User: A loop tyrosine, flanked by proline and valine, sits at the heart of this site on a phage structural component. How do mutations affect a 63-residue minibinder against it?

Target: MTEDDISPLLEHLAGGQVYPYVAPLTSNGEPSLTPPWVVFSIISDVSSDVLCGQAESRVSVQIDVYSLDIIEARTIRDMALQAVMPLNPANVSKIPGYEPENRYYRASLEFQVVA

Starting binder: PSLDYFRPYFRDPRIAREGRKSFKRFFRYFRRLNGDNYSPEIFRRYLIRFLQRFLEAYFRAHQ

Expert: Every structure and binding change here is a computed prediction, not an observation. That tyrosine is the target's Tyr21, and binder helices 2 and 3 lie across it. In each round, the mutated residues are the binder's and the partners they touch are the target's.

User: Arg60 in helix 3 hydrogen-bonds to Gln62, touches Ile95 and forms a salt bridge with Glu110. Is binding enhanced by R60V?

Expert: Yes, predicted binding is enhanced, and this becomes the current lead. Valine keeps only the Ile95 contact, while binder Ala57 now meets target Gln62. The contacts do not readily explain the gain.

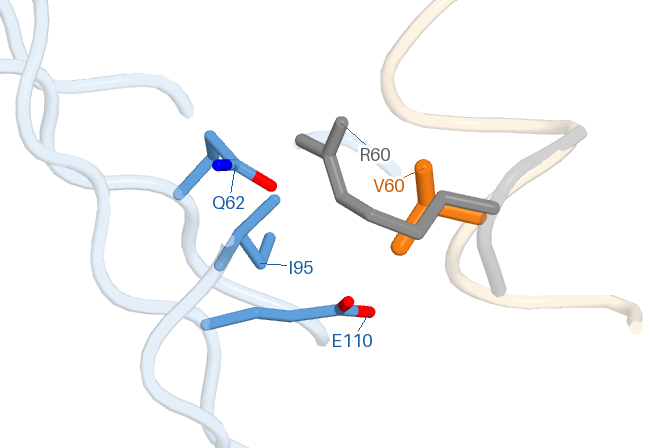
R60V, with the old side chain gray, the new one orange, and target Gln62, Ile95 and Glu110 blue. In every panel, a dashed line is a polar contact in that particular model; a bond that most other predictions lack is treated as absent in the text.

User: Arg49 in helix 3 touches Val22, Leu25 and Pro31, bonds to the Gly29 backbone and pairs with Glu30; Val60 touches Ile95. Which way does binding move with R49A and V60R?

Expert: Sharply downward, in the prediction. Ala49 reaches only Val22, and Arg60 sits near the positive Arg106 without regaining its salt bridge. Either change could contribute.

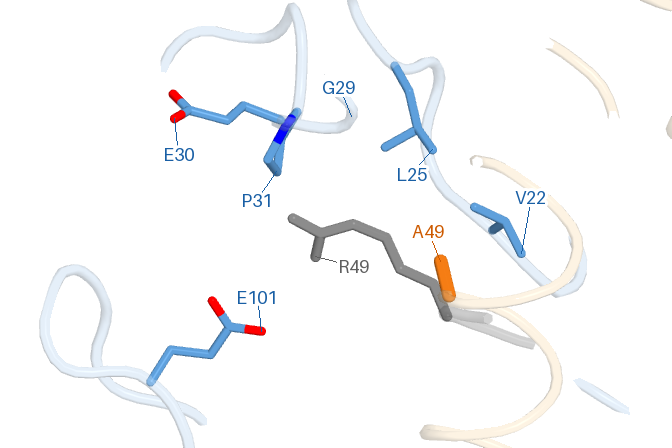
R49A beside target Val22, Leu25, Gly29 and Glu30.

User: How do R25I, R45I and V60R affect recognition? Arg25 in helix 2 touches Tyr21 and Ile42 and pairs with Glu3 and Asp45. In helix 3, Arg45 meets Asn28 and Gly29, and Val60 meets Ile95.

Expert: Predicted recognition improves, and all three enter the current lead. Ile25 rests against Glu3, Pro20 and Tyr21, Ile45 meets Ser27, and Arg60 now bonds to Gln62 and pairs with Asp64. Isoleucine may suit the proline and tyrosine rings, but no single mutation can take the credit.

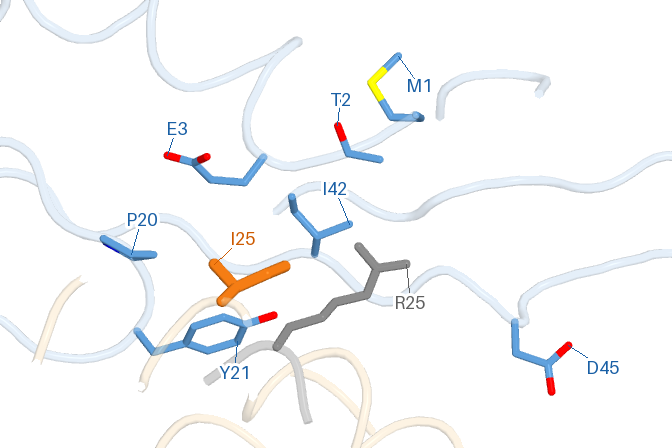
R25I among target Glu3, Pro20, Tyr21 and Ile42.

User: Glu18 in helix 2 touches Ile43 and hydrogen-bonds to Ser44 and the backbone of Ser44 and Asp45. E18K would impair recognition. True?

Expert: True, recognition is predicted to suffer. Lysine touches the same stretch but makes none of those hydrogen bonds. They probably matter more than placing a positive charge near Asp45.

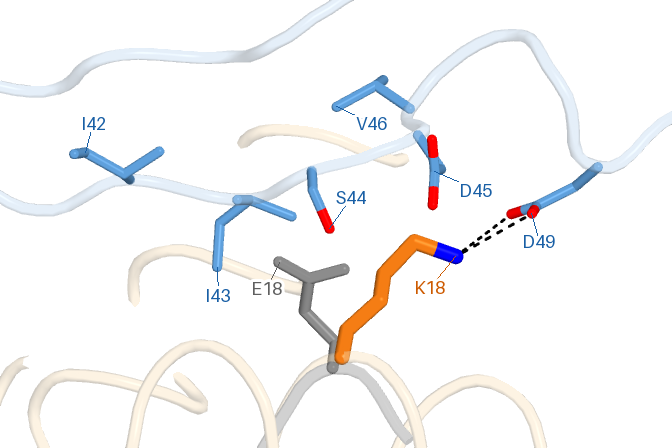
E18K along target Ile43, Ser44 and Asp45.

User: Ile25 touches Glu3, Pro20 and Tyr21, while Tyr58 and Ala61 in helix 3 rest on Ile43. Is I25E with Y58F and A61L an upgrade?

Expert: No, a large predicted downgrade. Glu25 brings a negative charge close to Glu3, Phe58 stays on Ile43, and Leu61 meets Ser60 instead. Charge repulsion is plausible, though this round does not isolate it.

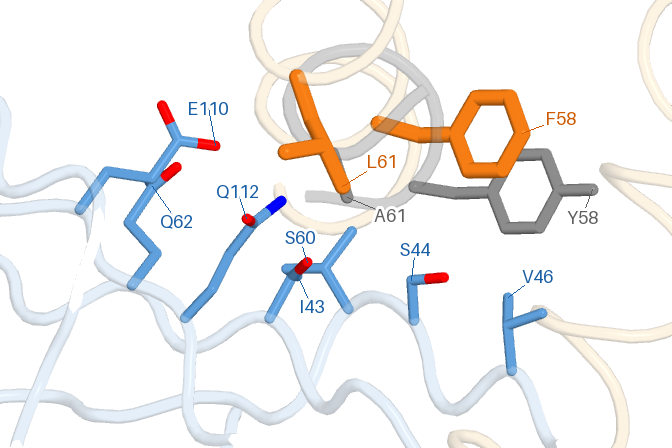
A61L and Y58F near target Ile43 and Ser60.

User: In helix 2, Ser22 bonds to Tyr21, Tyr29 touches Pro20 and bonds to Glu3 and Ser7, and Leu33 touches Pro24. Do S22I, Y29D and L33W leave affinity intact?

Expert: No, predicted affinity drops steeply. No reliable bound arrangement emerges, so the new contacts are unknown. Added bulk, or an acid near Glu3, could be responsible.

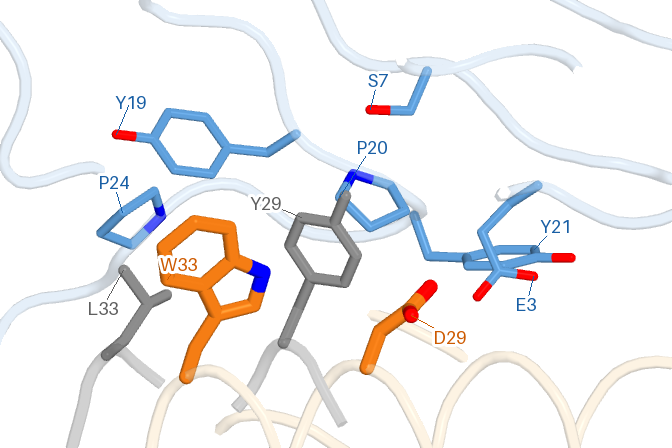
Y29D and L33W with target Glu3, Ser7, Pro20 and Pro24.

User: Phe26 in helix 2 lies against Val22, and Phe50 in helix 3 against Tyr21. Is binding enhanced by F26M with F50L?

Expert: No, computed binding is greatly diminished. Met26 touches Tyr21, and Leu50 touches Tyr21 and Val22. Both remain hydrophobic, which suggests that the loop prefers a broad aromatic face at one or both positions.

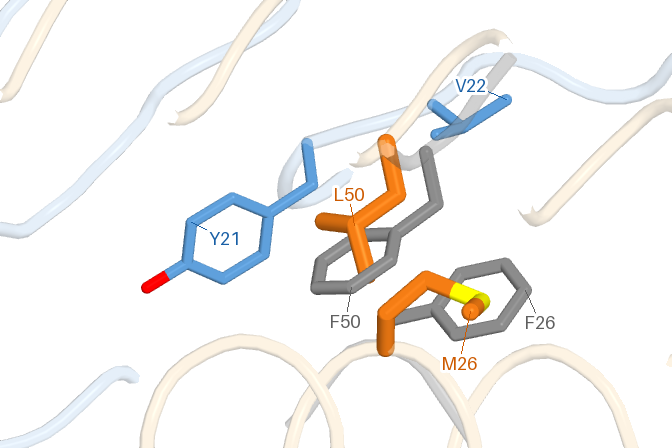
F50L and F26M around target Tyr21 and Val22.

User: In the current lead, Arg49 touches Val22 and Leu25 and bonds to the Gly29 backbone. Which way does binding move with R49A alone?

Expert: There is no clear predicted change, and the current lead stays. Alanine keeps Val22, and binder Tyr29 gains contacts with target Tyr19 and the Val22 backbone. The long arginine appears dispensable in this setting.

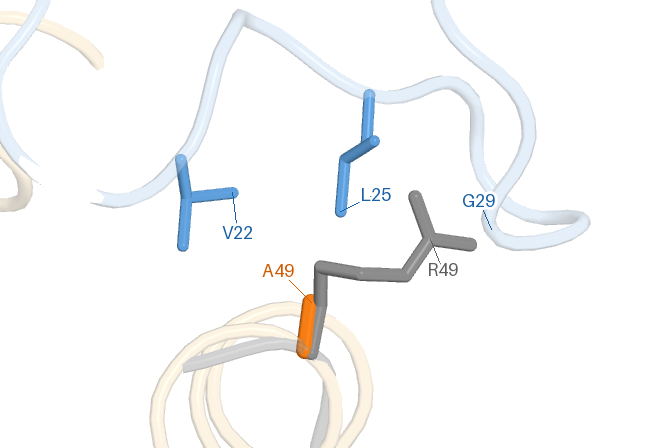
R49A near target Val22, Leu25 and Gly29.

User: How does recognition respond to R49A together with R53K? Arg49 has those same contacts, and Arg53 in helix 3 pairs with Asp64 close to Arg106.

Expert: Modelled recognition improves, and both join the current lead. Ala49 keeps Val22. Lys53 retains the salt bridge, touches Tyr21 and hydrogen-bonds to Tyr66. Since R49A alone changes little, the gain probably comes from lysine, whose compact charged tip may fit better among these tyrosines.

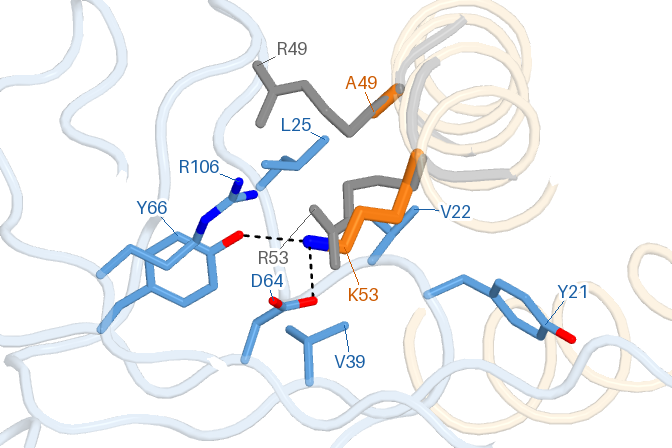
R53K and R49A with target Tyr21, Val22, Asp64 and Tyr66.

User: Along helix 3, Ile42 touches Ser27, Phe50 touches Tyr21, and His62 bonds to Asp45. I42E, F50H and H62W would impair recognition. True?

Expert: True, the predicted impairment is severe. The binder cannot be placed with confidence, so contacts offer no explanation. A more polar ring against Tyr21 is one possible cause.

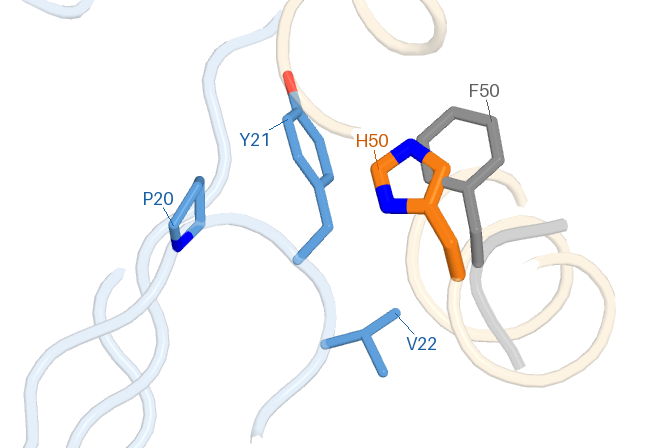
F50H, with the variant laid onto the earlier design's pose, by target Pro20, Tyr21 and Val22.

User: Arg28 in helix 2 forms salt bridges with Glu3 and Asp4, and Ile45 touches Ser27. Is R28T with I45S an upgrade?

Expert: No, a predicted downgrade. Thr28 has no lasting partner, and Ser45 only grazes Leu25, Ser27 and Gly29. Binder Arg60 also loses its bridge to target Asp64. Lost charge pairing and thinner packing may both count.

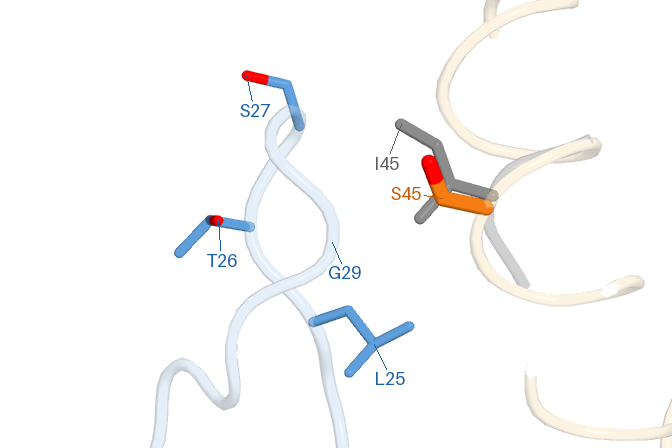
I45S beside target Leu25, Ser27 and Gly29.

User: Arg14 in helix 2 brushes Asp45, Arg28 pairs with Glu3 and Asp4, and Arg60 engages Gln62, Asp64 and Ile95. Do R14Y, R28L and R60M leave affinity intact?

Expert: No, expected affinity falls a long way. Tyr14 skims Val46, Leu28 finds no steady partner, and Met60 keeps only Ile95. Giving up salt bridges at two separate acidic spots is a likely cost.

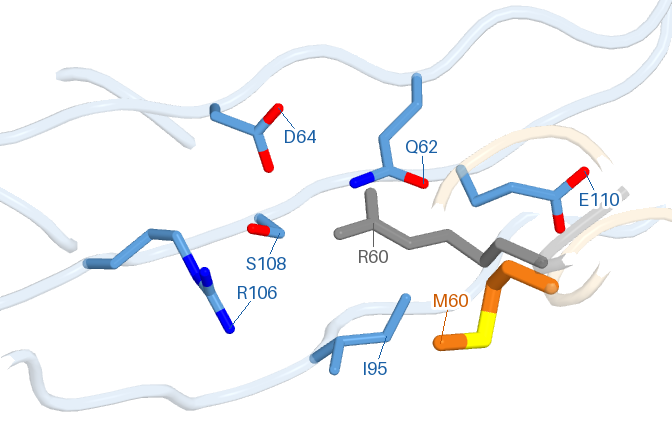
R60M among target Gln62, Asp64 and Ile95.

User: Glu18 hydrogen-bonds along Ser44 and Asp45, and Ile25 touches Glu3, Pro20 and Tyr21. Is binding enhanced by E18V with I25R?

Expert: No, predicted binding is diminished. Val18 touches only Val46, and its side chain cannot hydrogen-bond. Arg25 meets Tyr21, Ile42 and the Met1 backbone but leaves Glu3 and Pro20. Either loss could explain the decline.

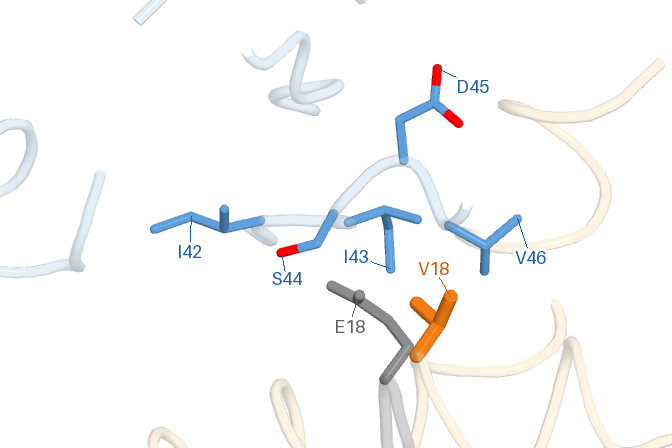
E18V near target Ser44, Asp45 and Val46.

User: Ala49 touches only Val22. Which way does binding move with A49I?

Expert: Steeply downward in the prediction, with no dependable bound structure. Alanine and the long, flexible arginine are both tolerated here, so size alone seems an unlikely cause. Isoleucine branches next to the backbone and may crowd the target loop.

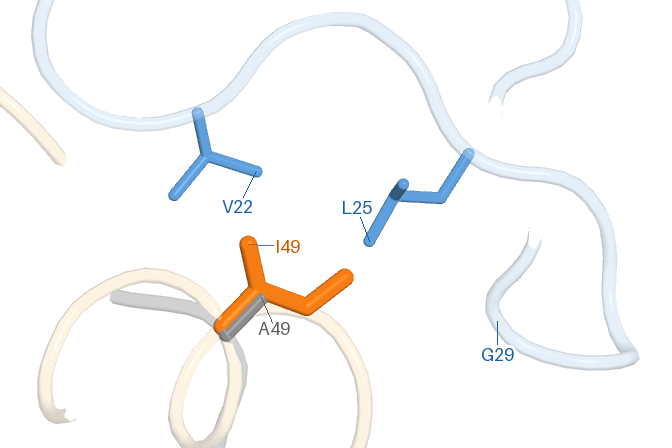
A49I, with the variant superimposed on the earlier design's pose, by target Val22, Leu25 and Gly29.

User: Glu18 lies along Ile43, Ser44 and Asp45, bonding to the latter two. What does E18S do to recognition?

Expert: Predicted recognition looks essentially the same, so the current lead keeps glutamate. Serine still bonds to the Ser44 backbone, and binder Ser22 gains a bond to the backbone of target Ile42. Lysine and valine both lack the Ser44 bond, suggesting that it matters more than a negative charge.

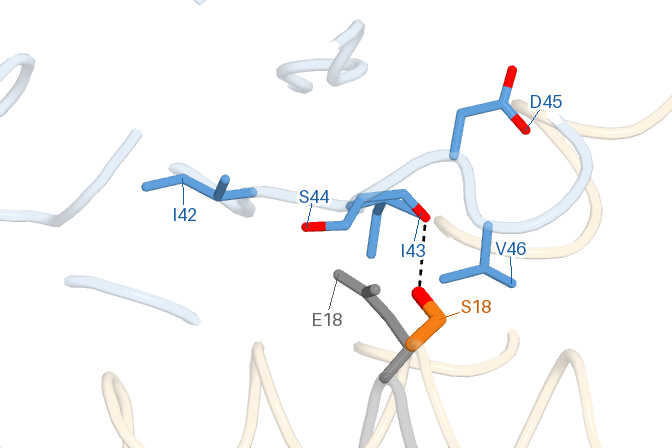
E18S along target Ile42, Ser44 and Asp45.

User: Tyr29 engages Glu3, Ser7 and Pro20. Tyr46 in helix 3 covers Val22, Pro24 and Leu25 and bonds to the Leu25 backbone. Arg60 engages Gln62, Asp64 and Ile95. Y29V, Y46M and R60N would impair recognition. True?

Expert: True, modelled recognition is badly impaired. Val29 keeps only Pro20 and Met46 only Leu25, while Asn60 bonds to Gln62 and Glu110 without a salt bridge. Each tyrosine offers both a ring and a hydroxyl, so their removal may be costly, though the three effects cannot be separated.

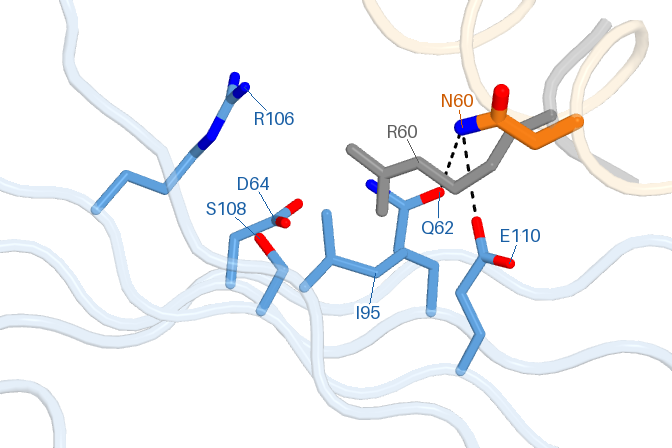
R60N with target Gln62, Asp64 and Glu110.

User: Ile42 touches Ser27, Phe50 touches Tyr21, and Tyr58 rests on Ile43 and bonds to Asp45. Is I42E with F50M and Y58F an upgrade?

Expert: No, a computed downgrade. Glu42 makes no stable contact, Met50 touches Tyr21 and Val22, and Phe58 keeps Ile43 but has no hydroxyl for Asp45. Several losses may add up.

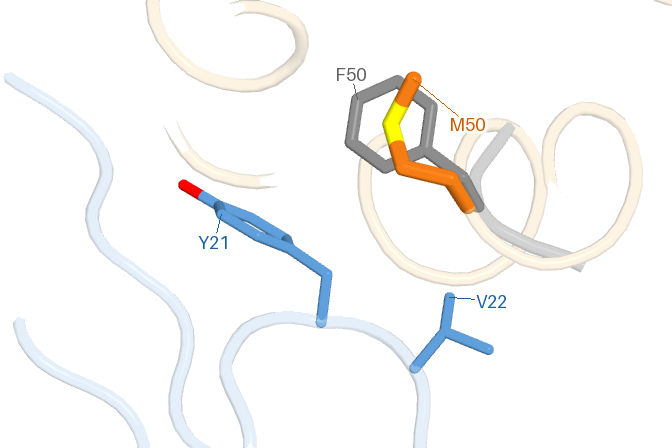
F50M against target Tyr21 and Val22.

User: Arg28 pairs with Glu3 and Asp4. Ala57 in helix 3 touches Ile43, and its backbone bonds to Gln62. Do R28Y and A57N leave affinity intact?

Expert: No, predicted affinity drops heavily. Tyr28 loses the salt bridges and holds no steady contact. Asn57 stays on Ile43 and bonds to Ser41 instead of Gln62. The missing charge, or crowding where alanine sits close to the strand, may be to blame.

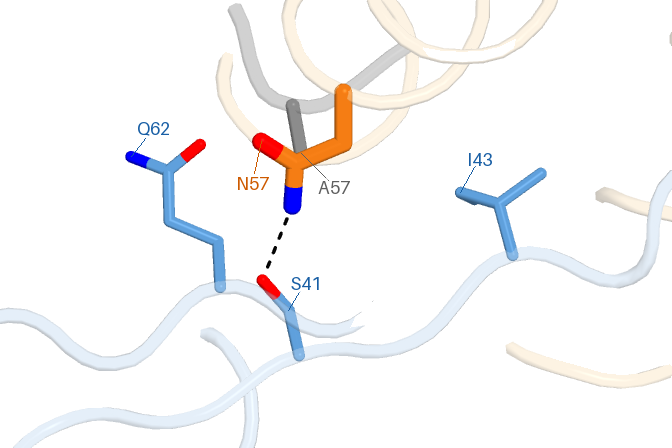
A57N among target Ser41, Ile43 and Gln62.

User: Which design is best overall?

Expert: The current lead from round nine, which is predicted to bind far better than the start. It carries R25I, R45I, R49A and R53K, with position 60 back at its original arginine.

Its sequence: PSLDYFRPYFRDPRIAREGRKSFKIFFRYFRRLNGDNYSPEIFRIYLIAFLQKFLEAYFRAHQ

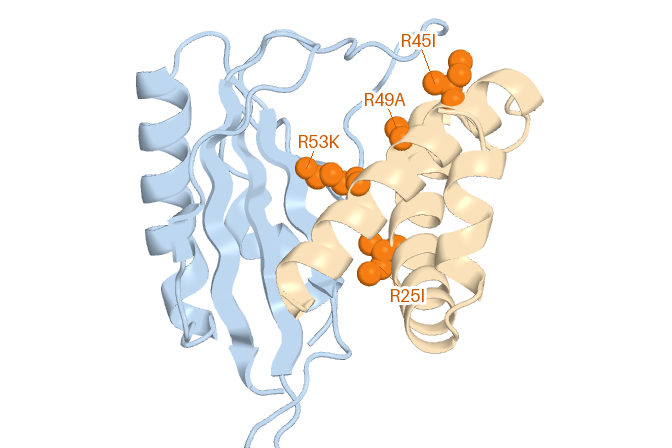
The whole final complex, with the target pale blue, the binder pale orange and side chains that differ from the start as orange spheres.

User: What does this target want from a binder?

Expert: The predictions favor aromatic and hydrophobic cover over the target stretch from Pro20 to Leu25. Binder Ile25, Phe26, Tyr29, Tyr46 and Phe50 provide it, with the tyrosines adding hydrogen bonds. A second patch puts binder Phe54, Ala57, Tyr58 and Ala61 around target Ile43, while binder Ile42 and Ile45 meet target Ser27.

Around that packing, they favor positive residues facing the target's acids: Lys53 at Asp64, and Arg28 at Glu3 and Asp4. Binder position 60 depends on context, since valine is preferred at the start but arginine reaches Asp64 in the best design. Position 18 suits a residue that hydrogen-bonds to the Ser44 backbone, whether glutamate or serine, and position 49 accepts alanine or arginine.

The clearest things to avoid in the binder are isoleucine at 49 and lysine at 18, each tested alone. Designs that replace the central aromatics, remove Arg28 or put an acid near target Glu3 also fare worse in the predictions, though that evidence comes from combined mutations.